The binder in this story covered a patch of helix, strand and loop on a VOC family protein from Actinomycetota. Two helical stretches lay side by side with a strand and its neighboring loops, presenting a surface rich in charged side chains. The binder was an antibody Fv, and a script chose its mutations. All structures and outcomes were computed rather than measured, with each mutation's effect inferred from a model of the interface.

The target sequence: MPEQPATISYIELPATELKDTKSFYTAVFGWSWVDYGPNYAAFAGAGIDGGFNTEATPATPHESGAESSNGPFVLFAANDLGAMERKIRDAGGEIVSGPYAYPGGNRFHFRDPSGNILGVYKSG

The starting Fv: VH: QVQLVQSGAEVKKPGSSVKVSCKASGYDFRMFEIHWVRQAPGQGLEWMGVISIKSGRTDYNQRFKGRVTITADESTSTAYMELSSLRSEDTAVYYCARANPRSRYADYWGQGTLVTVSS VL: DIVMTQTPLSLSVTPGQPASISCRSSRSLEDSDGNTLLHWYLQKPGQSPQLLIYKVSMRDIGVPDRFSGSGSGTDFTLKISRVEAEDVGVYYCSQGLEYPVTFGQGTKLEIK

Here is the predicted structure of the unmutated complex.
């Protein structure tokens, strides 16, 4: 059988602690969890597998008010940016920029409980 | 459906104390601060103090000289503000507000509790 | 304590006309992360305060785009491009940089 092209299959993010992280992503995105010891939790339901590692440090924010990460930037698709903004804020996240228009649609960026900066977009 | 529901209006005599409750619902209580702000009749807003729910840490406006005590019960998602040694000048509407702990903007406010201090 | 000074303290505006409210702080409101912690609230008659704008220019969910905030350092402005009857009330600026949290004196907006 021919070797298939490599694909992105797993994403690992830093966390300051797992309890707040699991609570946030469950409340906002409905993820489920499997713990692998005290320092790692794997998530499911994100469309790609991944996990949070408390032994990793969040990427240092860019200058100009920390609107994006210095590393890979994760974006979530949503149909209603206002509803997502409210969920994120009510779960303890903070909106750091937007919503604003860009060639792919509209988006905003948020900070999660560990200081990771991520985004939510709506096509259009 | 974020709500902050405060206890009802109170009439108090000078020298007594009042304790106002603020029951939060519809959000992750631990992830926010609860601030207390009062407004005397016809006056502006006056910050009284804050509690960080996660850490239990409080901070108070020194103008009240130790007369204010703010507490919270995480199991009931309820914050409390107690003002002691009441004076007629303490007649005001007392608000609780949920605030972002990083930037300290208050995006949800309780309905207010009128406390009247009279002889 | 950081002193917040609003001008004017009262405005009377014809419907459909713009309004502008100034807020000055006694010190810079920039935090160590480069955020400016200046916020605007509206208290409509008989109601609790409500958040309009946070961090200078971020409109809260549901706030119409005719409200805009600007400024930096110690000088900040709230603008309403076209005043409507529902905008009546008292506007407050506030700083979130340090305790005690402090508010401006309020600016009462009325329709004439």
């Amino acid at each position: 059988m021919p070797e298939q092209p490599a694909t992105i299959s797993y994403i690992e993010l830093p966390a300051t602690e797992l309890k707040d992280t699991k609570s946030f992503y469950t409340a906002v995105f409905g993820w489920s969890w499997v713990d692998y010891g005290p320092n790692y939790a794997a998530f499911a339901g994100a469309g790609i597998d991944g996990g949070f590692n408390t032994e990793a440090t969040p990427a240092t924010p860019h200058e100009s008010g920390a609107e994006s990460s210095n590393g890979p930037f994760v974006l979530f698709a949503a149909n209603d940016l206002g509803a997502m903004e409210r969920k994120i804020r009510d779960a303890g996240g903070e909106i750091v920029s937007g919503p604003y228009a860009y060639p792919g649609g509209n988006r905003f960026h948020f900070r999660d409980p560990s200081g990771n900066i991520l985004g939510v977009y709506k096509s259009g | 459906q974020v709500q902050l529901v405060q206890s009802g209006a109170e009439v108090k005599k000078p020298g007594s104390s009042v304790k106002v409750s603020c029951k939060a619902s519809g959000y992750d209580f631990r992830m926010f601060e609860i601030h207390w702000v009062r407004q005397a009749p016809g006056q502006g807003l006056e910050w009284m103090g804050v509690i960080s729910i996660k850490s239990g840490r409080t901070d108070y406006n020194q103008r009240f000289k130790g007369r204010v005590t703010i507490t919270a019960d995480e199991s009931t998602s309820t914050a409390y503000m107690e003002l002691s040694s009441l004076r007629s000048e303490d007649t005001a509407v007392y608000y609780c507000a949920r605030a972002n702990p990083r930037s300290r903007y208050a995006d949800y406010w309780g309905q207010g509790t009128l406390v009247t201090v009279s002889s | 304590d950081i002193v917040m000074t609003q001008t004017p303290l009262s405005l009377s505006v014809t419907p459909g006309q713009p309004a502008s409210i100034s807020c000055r702080s006694s010190r810079s409101l920039e935090d160590s992360d480069g955020n400016t912690l200046l916020h605007w609230y509206l208290q409509k008659p008989g109601q609790s305060p409500q958040l309009l704008i946070y961090k200078v220019s971020m409109r809260d969910i549901g706030v119409p785009d005719r409200f805009s905030g600007s400024g930096s350092g110690t000088d900040f402005t709230l603008k309403i491009s076209r005043v409507e009857a529902e905008d009546v009330g008292v506007y407050y600026c506030s700083q979130g940089l340090e305790y005690p949290v402090t508010f401006g004196q309020g600016t009462k907006l009325e329709i004439k």

Heavy and light chain residues carry the prefixes H: and L:, and target residues carry none. Numbering runs sequentially along each chain rather than following an antibody scheme.

At the start, CDR-H1 lay across D20, S23, D90 and G92. CDR-H3 and CDR-L2 covered the region from E85 to S97, where H:R98 paired with D90, H:D107 and L:D60 with R89, and H:R102 and L:K55 with E94. This design was the first lead.

Round 1 made four mutations in CDR-H3: R to K at position H:102, S to G at H:103, Y to F at H:105 and Y to W at H:108. The modelled interaction was essentially unchanged, and the lead stayed. H:K102 only grazed E94 and R111, giving up the arginine's salt bridge. The hydrogen bonds from H:103 to E94 and from H:108 to R86 disappeared, while H:105 remained marginal. These contacts seemed dispensable as a group, though opposing effects could have cancelled.

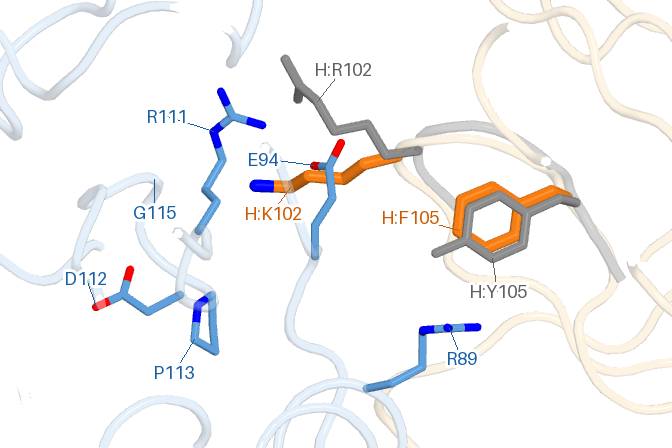
R to K at H:102 and Y to F at H:105 near R89, E94 and R111, with old side chains in gray, new ones in orange and target residues in blue. Here and below, any dashes link polar atoms that lie close in one sampled model; a bond that most other predictions lack is treated as absent in the text.

Round 2 changed I to P at position L:61, in CDR-L2, and the predicted effect was negative. Isoleucine had rested against the helical residues E85 and R86, whereas proline reached only E85. Over in CDR-H1, H:Y27 and H:D28 lost their contacts with D90. Proline's rigid backbone may have shifted how the whole Fv sat.

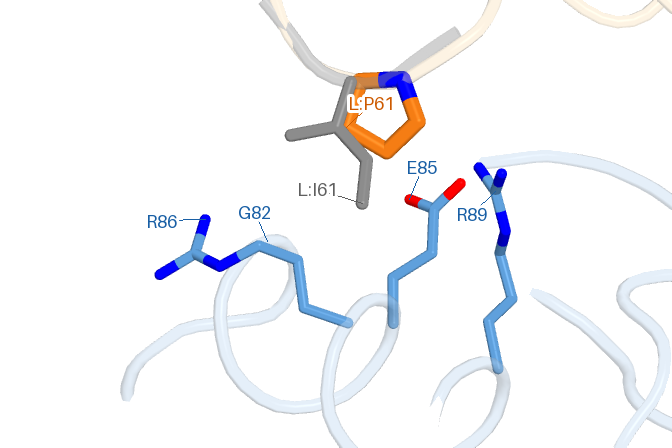
I to P at L:61, shown with G82, E85, R86 and R89.

In round 3, Y to D at position H:105 weakened the modelled interaction. The tyrosine had only brushed R89 and E94, and the aspartate formed a salt bridge with R89. However, H:S103 lost its hydrogen bond to E94, and H:D28 lost its backbone bond to D90. R89 already had two acidic partners, so another may have crowded negative charge into the site.

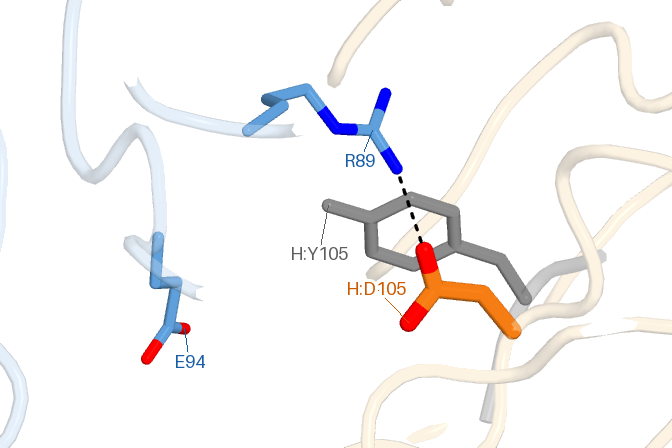
Y to D at H:105, with R89 and E94.

Round 4 tried D to G at position L:60, which the calculation strongly disfavored. The aspartate had formed a salt bridge with R89, and with glycine there the complex could no longer be placed reliably. Losing that charge pair was a likely cause, although glycine might also have loosened CDR-L2.

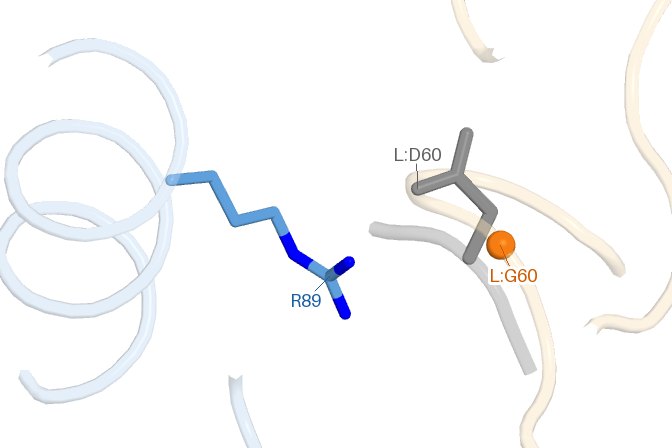
D to G at L:60, beside R89.

With M to T at position L:58, round 5 gave a design expected to be a weaker binder. Methionine had reached S97 on the target's strand, but the shorter, branched threonine made no lasting contact. L:K55 also lost its hydrogen bond to the I95 backbone, suggesting that the longer side chain helped seat this loop against the strand.

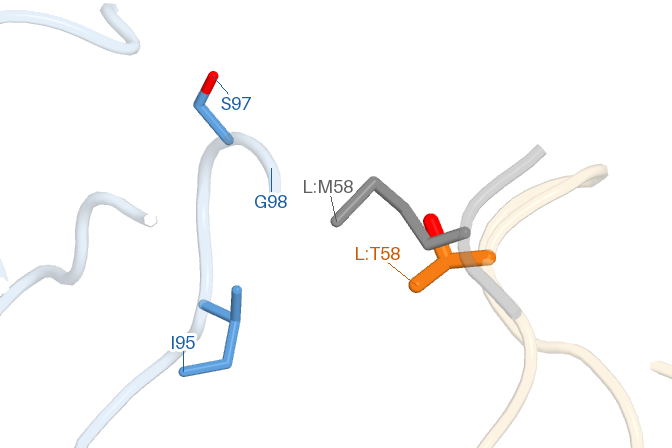
M to T at L:58, with I95, S97 and G98.

Round 6 returned to position L:61 with I to Q. The predicted effect was neutral, so isoleucine stayed. Glutamine kept the packing against E85, gave up R86 and added a hydrogen bond to the G82 backbone. Because both glutamine and proline lost R86, proline's penalty probably came from its rigidity or from offering nothing in exchange.

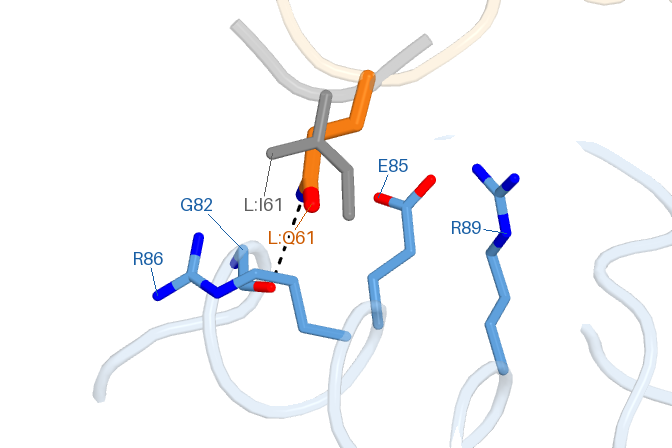
I to Q at L:61, shown with G82, E85, R86 and R89.

Round 7 put D to E at position L:60, and the calculation showed no real preference. Glutamate preserved the salt bridge with R89. Set beside the glycine result, this suggested that the charge mattered more than the exact side chain length. The starting design remained the current lead.

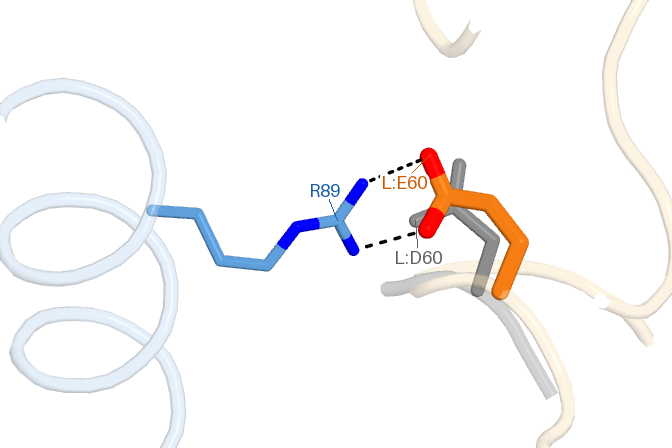
D to E at L:60, beside R89.

Round 8 combined R to Y at position H:30 and F to L at H:32, both in CDR-H1, with D to E at L:33 and G to Y at L:34, both in CDR-L1. The modelled interaction got stronger, and all four were carried forward.

H:R30 had paired with D20 but sat close to the like charge of K19. Tyrosine instead packed against K19 and hydrogen-bonded to it. H:L32 kept the phenylalanine's contacts with D90 and G92. CDR-L1, previously almost idle, now engaged: the longer L:E33 lay against P61 and formed a salt bridge with R111, while L:Y34 leaned on E63. Relieved repulsion and a wider footprint were both plausible contributors, but no single mutation could be credited.

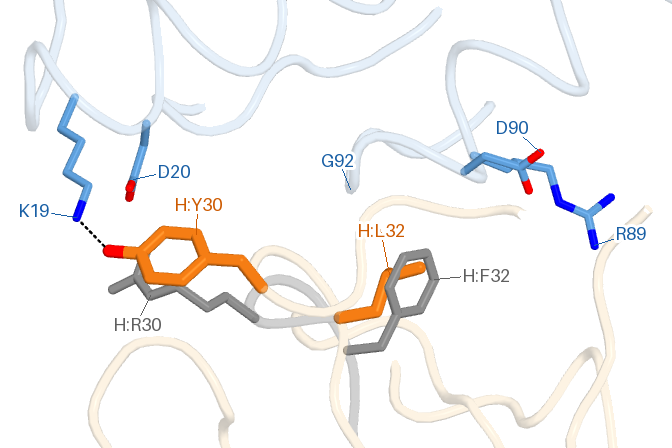
R to Y at H:30 and F to L at H:32, with K19, D20, R89, D90 and G92.

In round 9, M to N at position H:31 was disfavored by the calculation. Methionine had nestled among D20, A91 and P113. Asparagine hydrogen-bonded to S23 and the A91 backbone, but of those packing partners it kept only A91, and L:E33 slipped off P61. The new polar contacts apparently did not repay the lost packing.

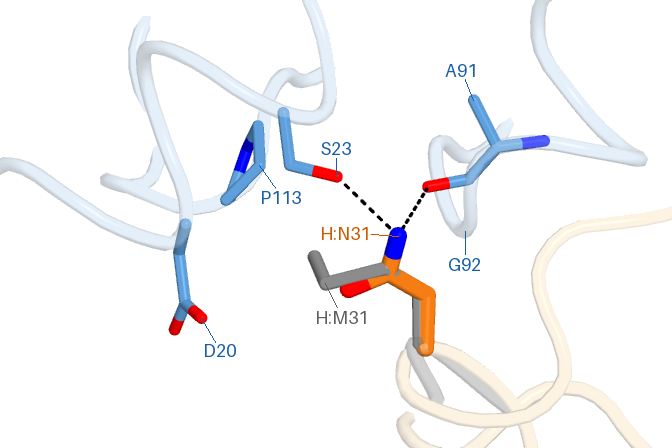
M to N at H:31, among D20, S23, A91, G92 and P113.

Round 10 changed D to I at position H:28, also in CDR-H1. The predicted effect was positive, and this became the current lead. Isoleucine gave up the aspartate's hydrogen bond to S23, retained the backbone bond to D90 and packed against A91. H:Y30 gained hydrogen bonds to D20 and S23, although L:E33 lost touch with P61. A nonpolar side chain probably suited the small alanine surface better than an acid so near D90.

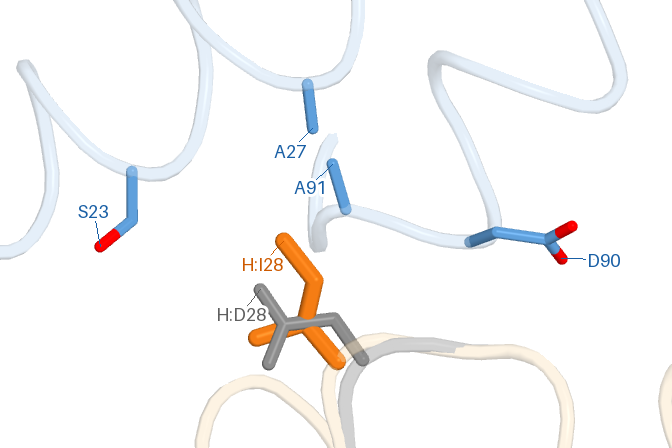
D to I at H:28, with S23, A27, D90 and A91.

N to L at position L:35, in round 11, left the modelled interaction about where it was and was not kept. The asparagine had made no stable contact, and leucine merely skimmed A66, while H:R102 stopped packing against R111. This CDR-L1 position seemed too peripheral to add much.

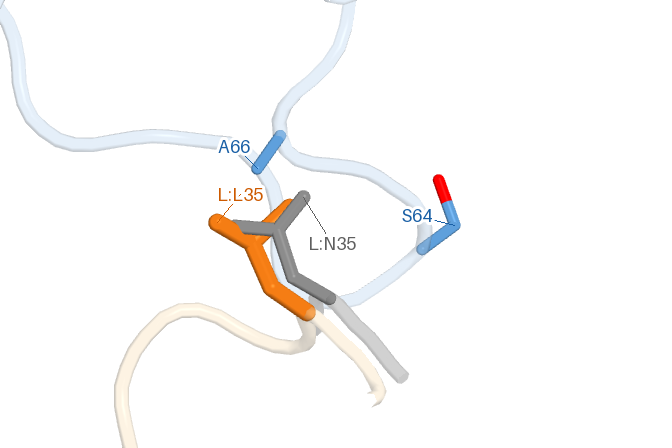
N to L at L:35, near S64 and A66.

Round 12 tried M to N at position H:31 again, now alongside H:I28. This time the calculation favored it, and it joined the current lead. Methionine had touched D20, A91, G92 and P113. Asparagine again bonded to S23 and the A91 backbone, but now it also stayed packed against D20 and bonded to that residue's backbone. H:Y30 traded its hydrogen bonds to D20 and S23 for one to E17, and packed against E17 and D20.

The backgrounds in rounds 9 and 12 differed only at H:28. Removing the aspartate, itself a partner of S23, may have let the asparagine settle more snugly against the helix. A mutation's value could evidently reverse when a neighbor changed.

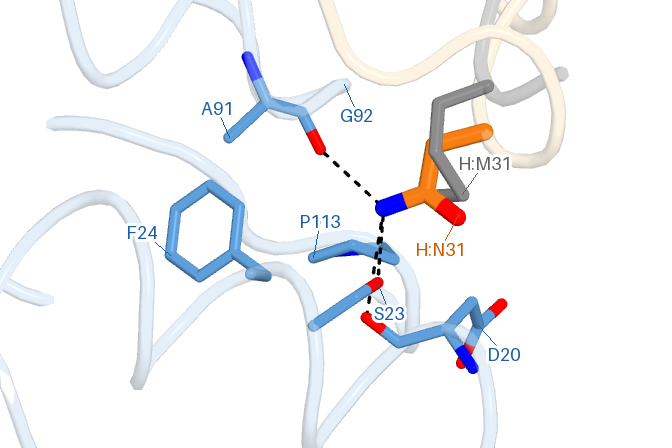
M to N at H:31, with D20, S23, F24, A91, G92 and P113.

Round 13 introduced L to D at position H:32, and the predicted effect was sharply negative. Leucine had packed against G92, whereas the aspartate variant yielded no trustworthy bound arrangement. Phenylalanine and leucine had both offered a nonpolar face here, so the likely problem was burying a negative charge close to D90.

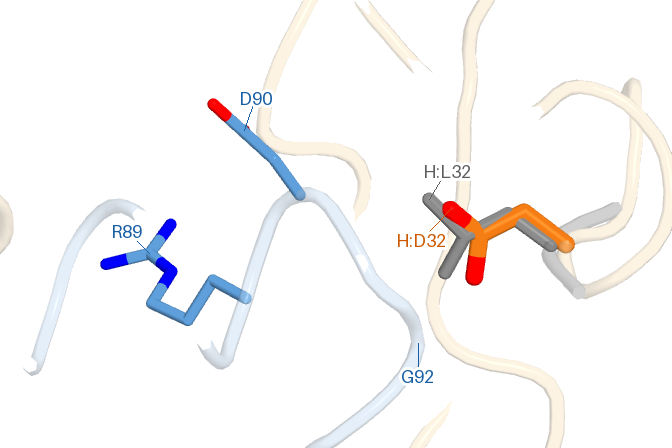
L to D at H:32, with the variant laid onto the earlier design's pose beside R89, D90 and G92.

Round 14 brought together Y to R at position H:30, S to T at H:52 in CDR-H2, R to Y at H:102 and Y to G at L:34. The modelled interaction got much weaker, and the lead stayed. H:R30 regained its salt bridge with D20 but again sat near K19, and the tyrosine's contacts along E17, K19 and D20 were gone. H:N31 lost its hold on D20 and S23, and L:G34 left E63 and G65 uncovered. H:52 made no lasting contact either way. H:Y102 packed against E94 and R111 and bonded to the D112 backbone. Removing the two tyrosines was a plausible cause of the drop, but the four mutations were not separated.

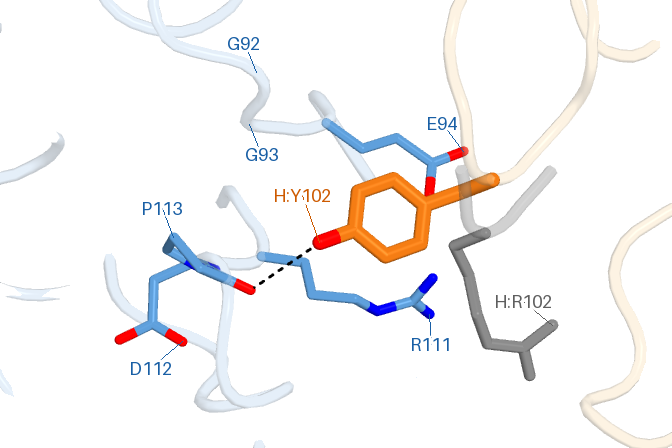
R to Y at H:102, with G92, G93, E94, R111, D112 and P113.

The best design overall came from round 12 and was expected to be a much stronger binder than the start, with a confidently predicted interface. It carried H:I28, H:Y30, H:N31, H:L32, L:E33 and L:Y34.

Its sequence: VH: QVQLVQSGAEVKKPGSSVKVSCKASGYIFYNLEIHWVRQAPGQGLEWMGVISIKSGRTDYNQRFKGRVTITADESTSTAYMELSSLRSEDTAVYYCARANPRSRYADYWGQGTLVTVSS VL: DIVMTQTPLSLSVTPGQPASISCRSSRSLEDSEYNTLLHWYLQKPGQSPQLLIYKVSMRDIGVPDRFSGSGSGTDFTLKISRVEAEDVGVYYCSQGLEYPVTFGQGTKLEIK

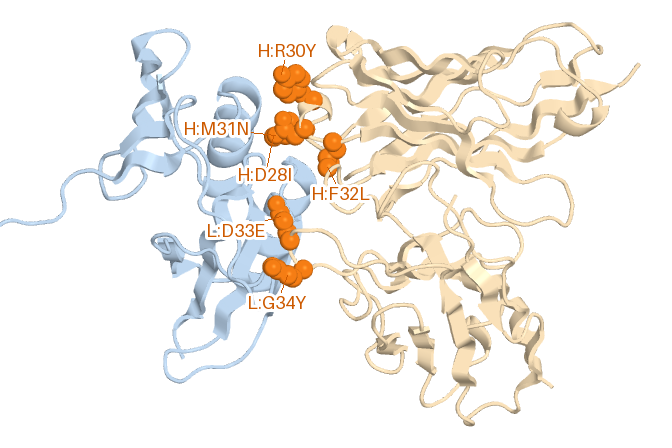
The whole final complex, with the target in pale blue, the binder in pale orange and side chains that differ from the start as orange spheres.

For this target, the predictions favor a close-fitting CDR-H1 flanked by charge pairs. That means a nonpolar side chain at H:28 against A91, another at H:32 over G92, and asparagine at H:31 bonding to D20, S23 and A91, provided H:28 is isoleucine. They favor an acid of either length at L:60 for R89, and a long side chain at L:58 against the strand. Tyrosines at H:30 and L:34, with glutamate at L:33 facing R111, were favored as part of a group. The salt bridges from H:K54 to D20, H:R98 to D90, H:D107 to R89 and L:K55 to E94 appeared in both the starting and best designs but were never tested directly.

The predictions argue against an acid at H:32 or H:105, glycine at L:60, threonine at L:58 and proline at L:61. Even on this highly charged surface, they favor a well-seated loop over simply adding another salt bridge.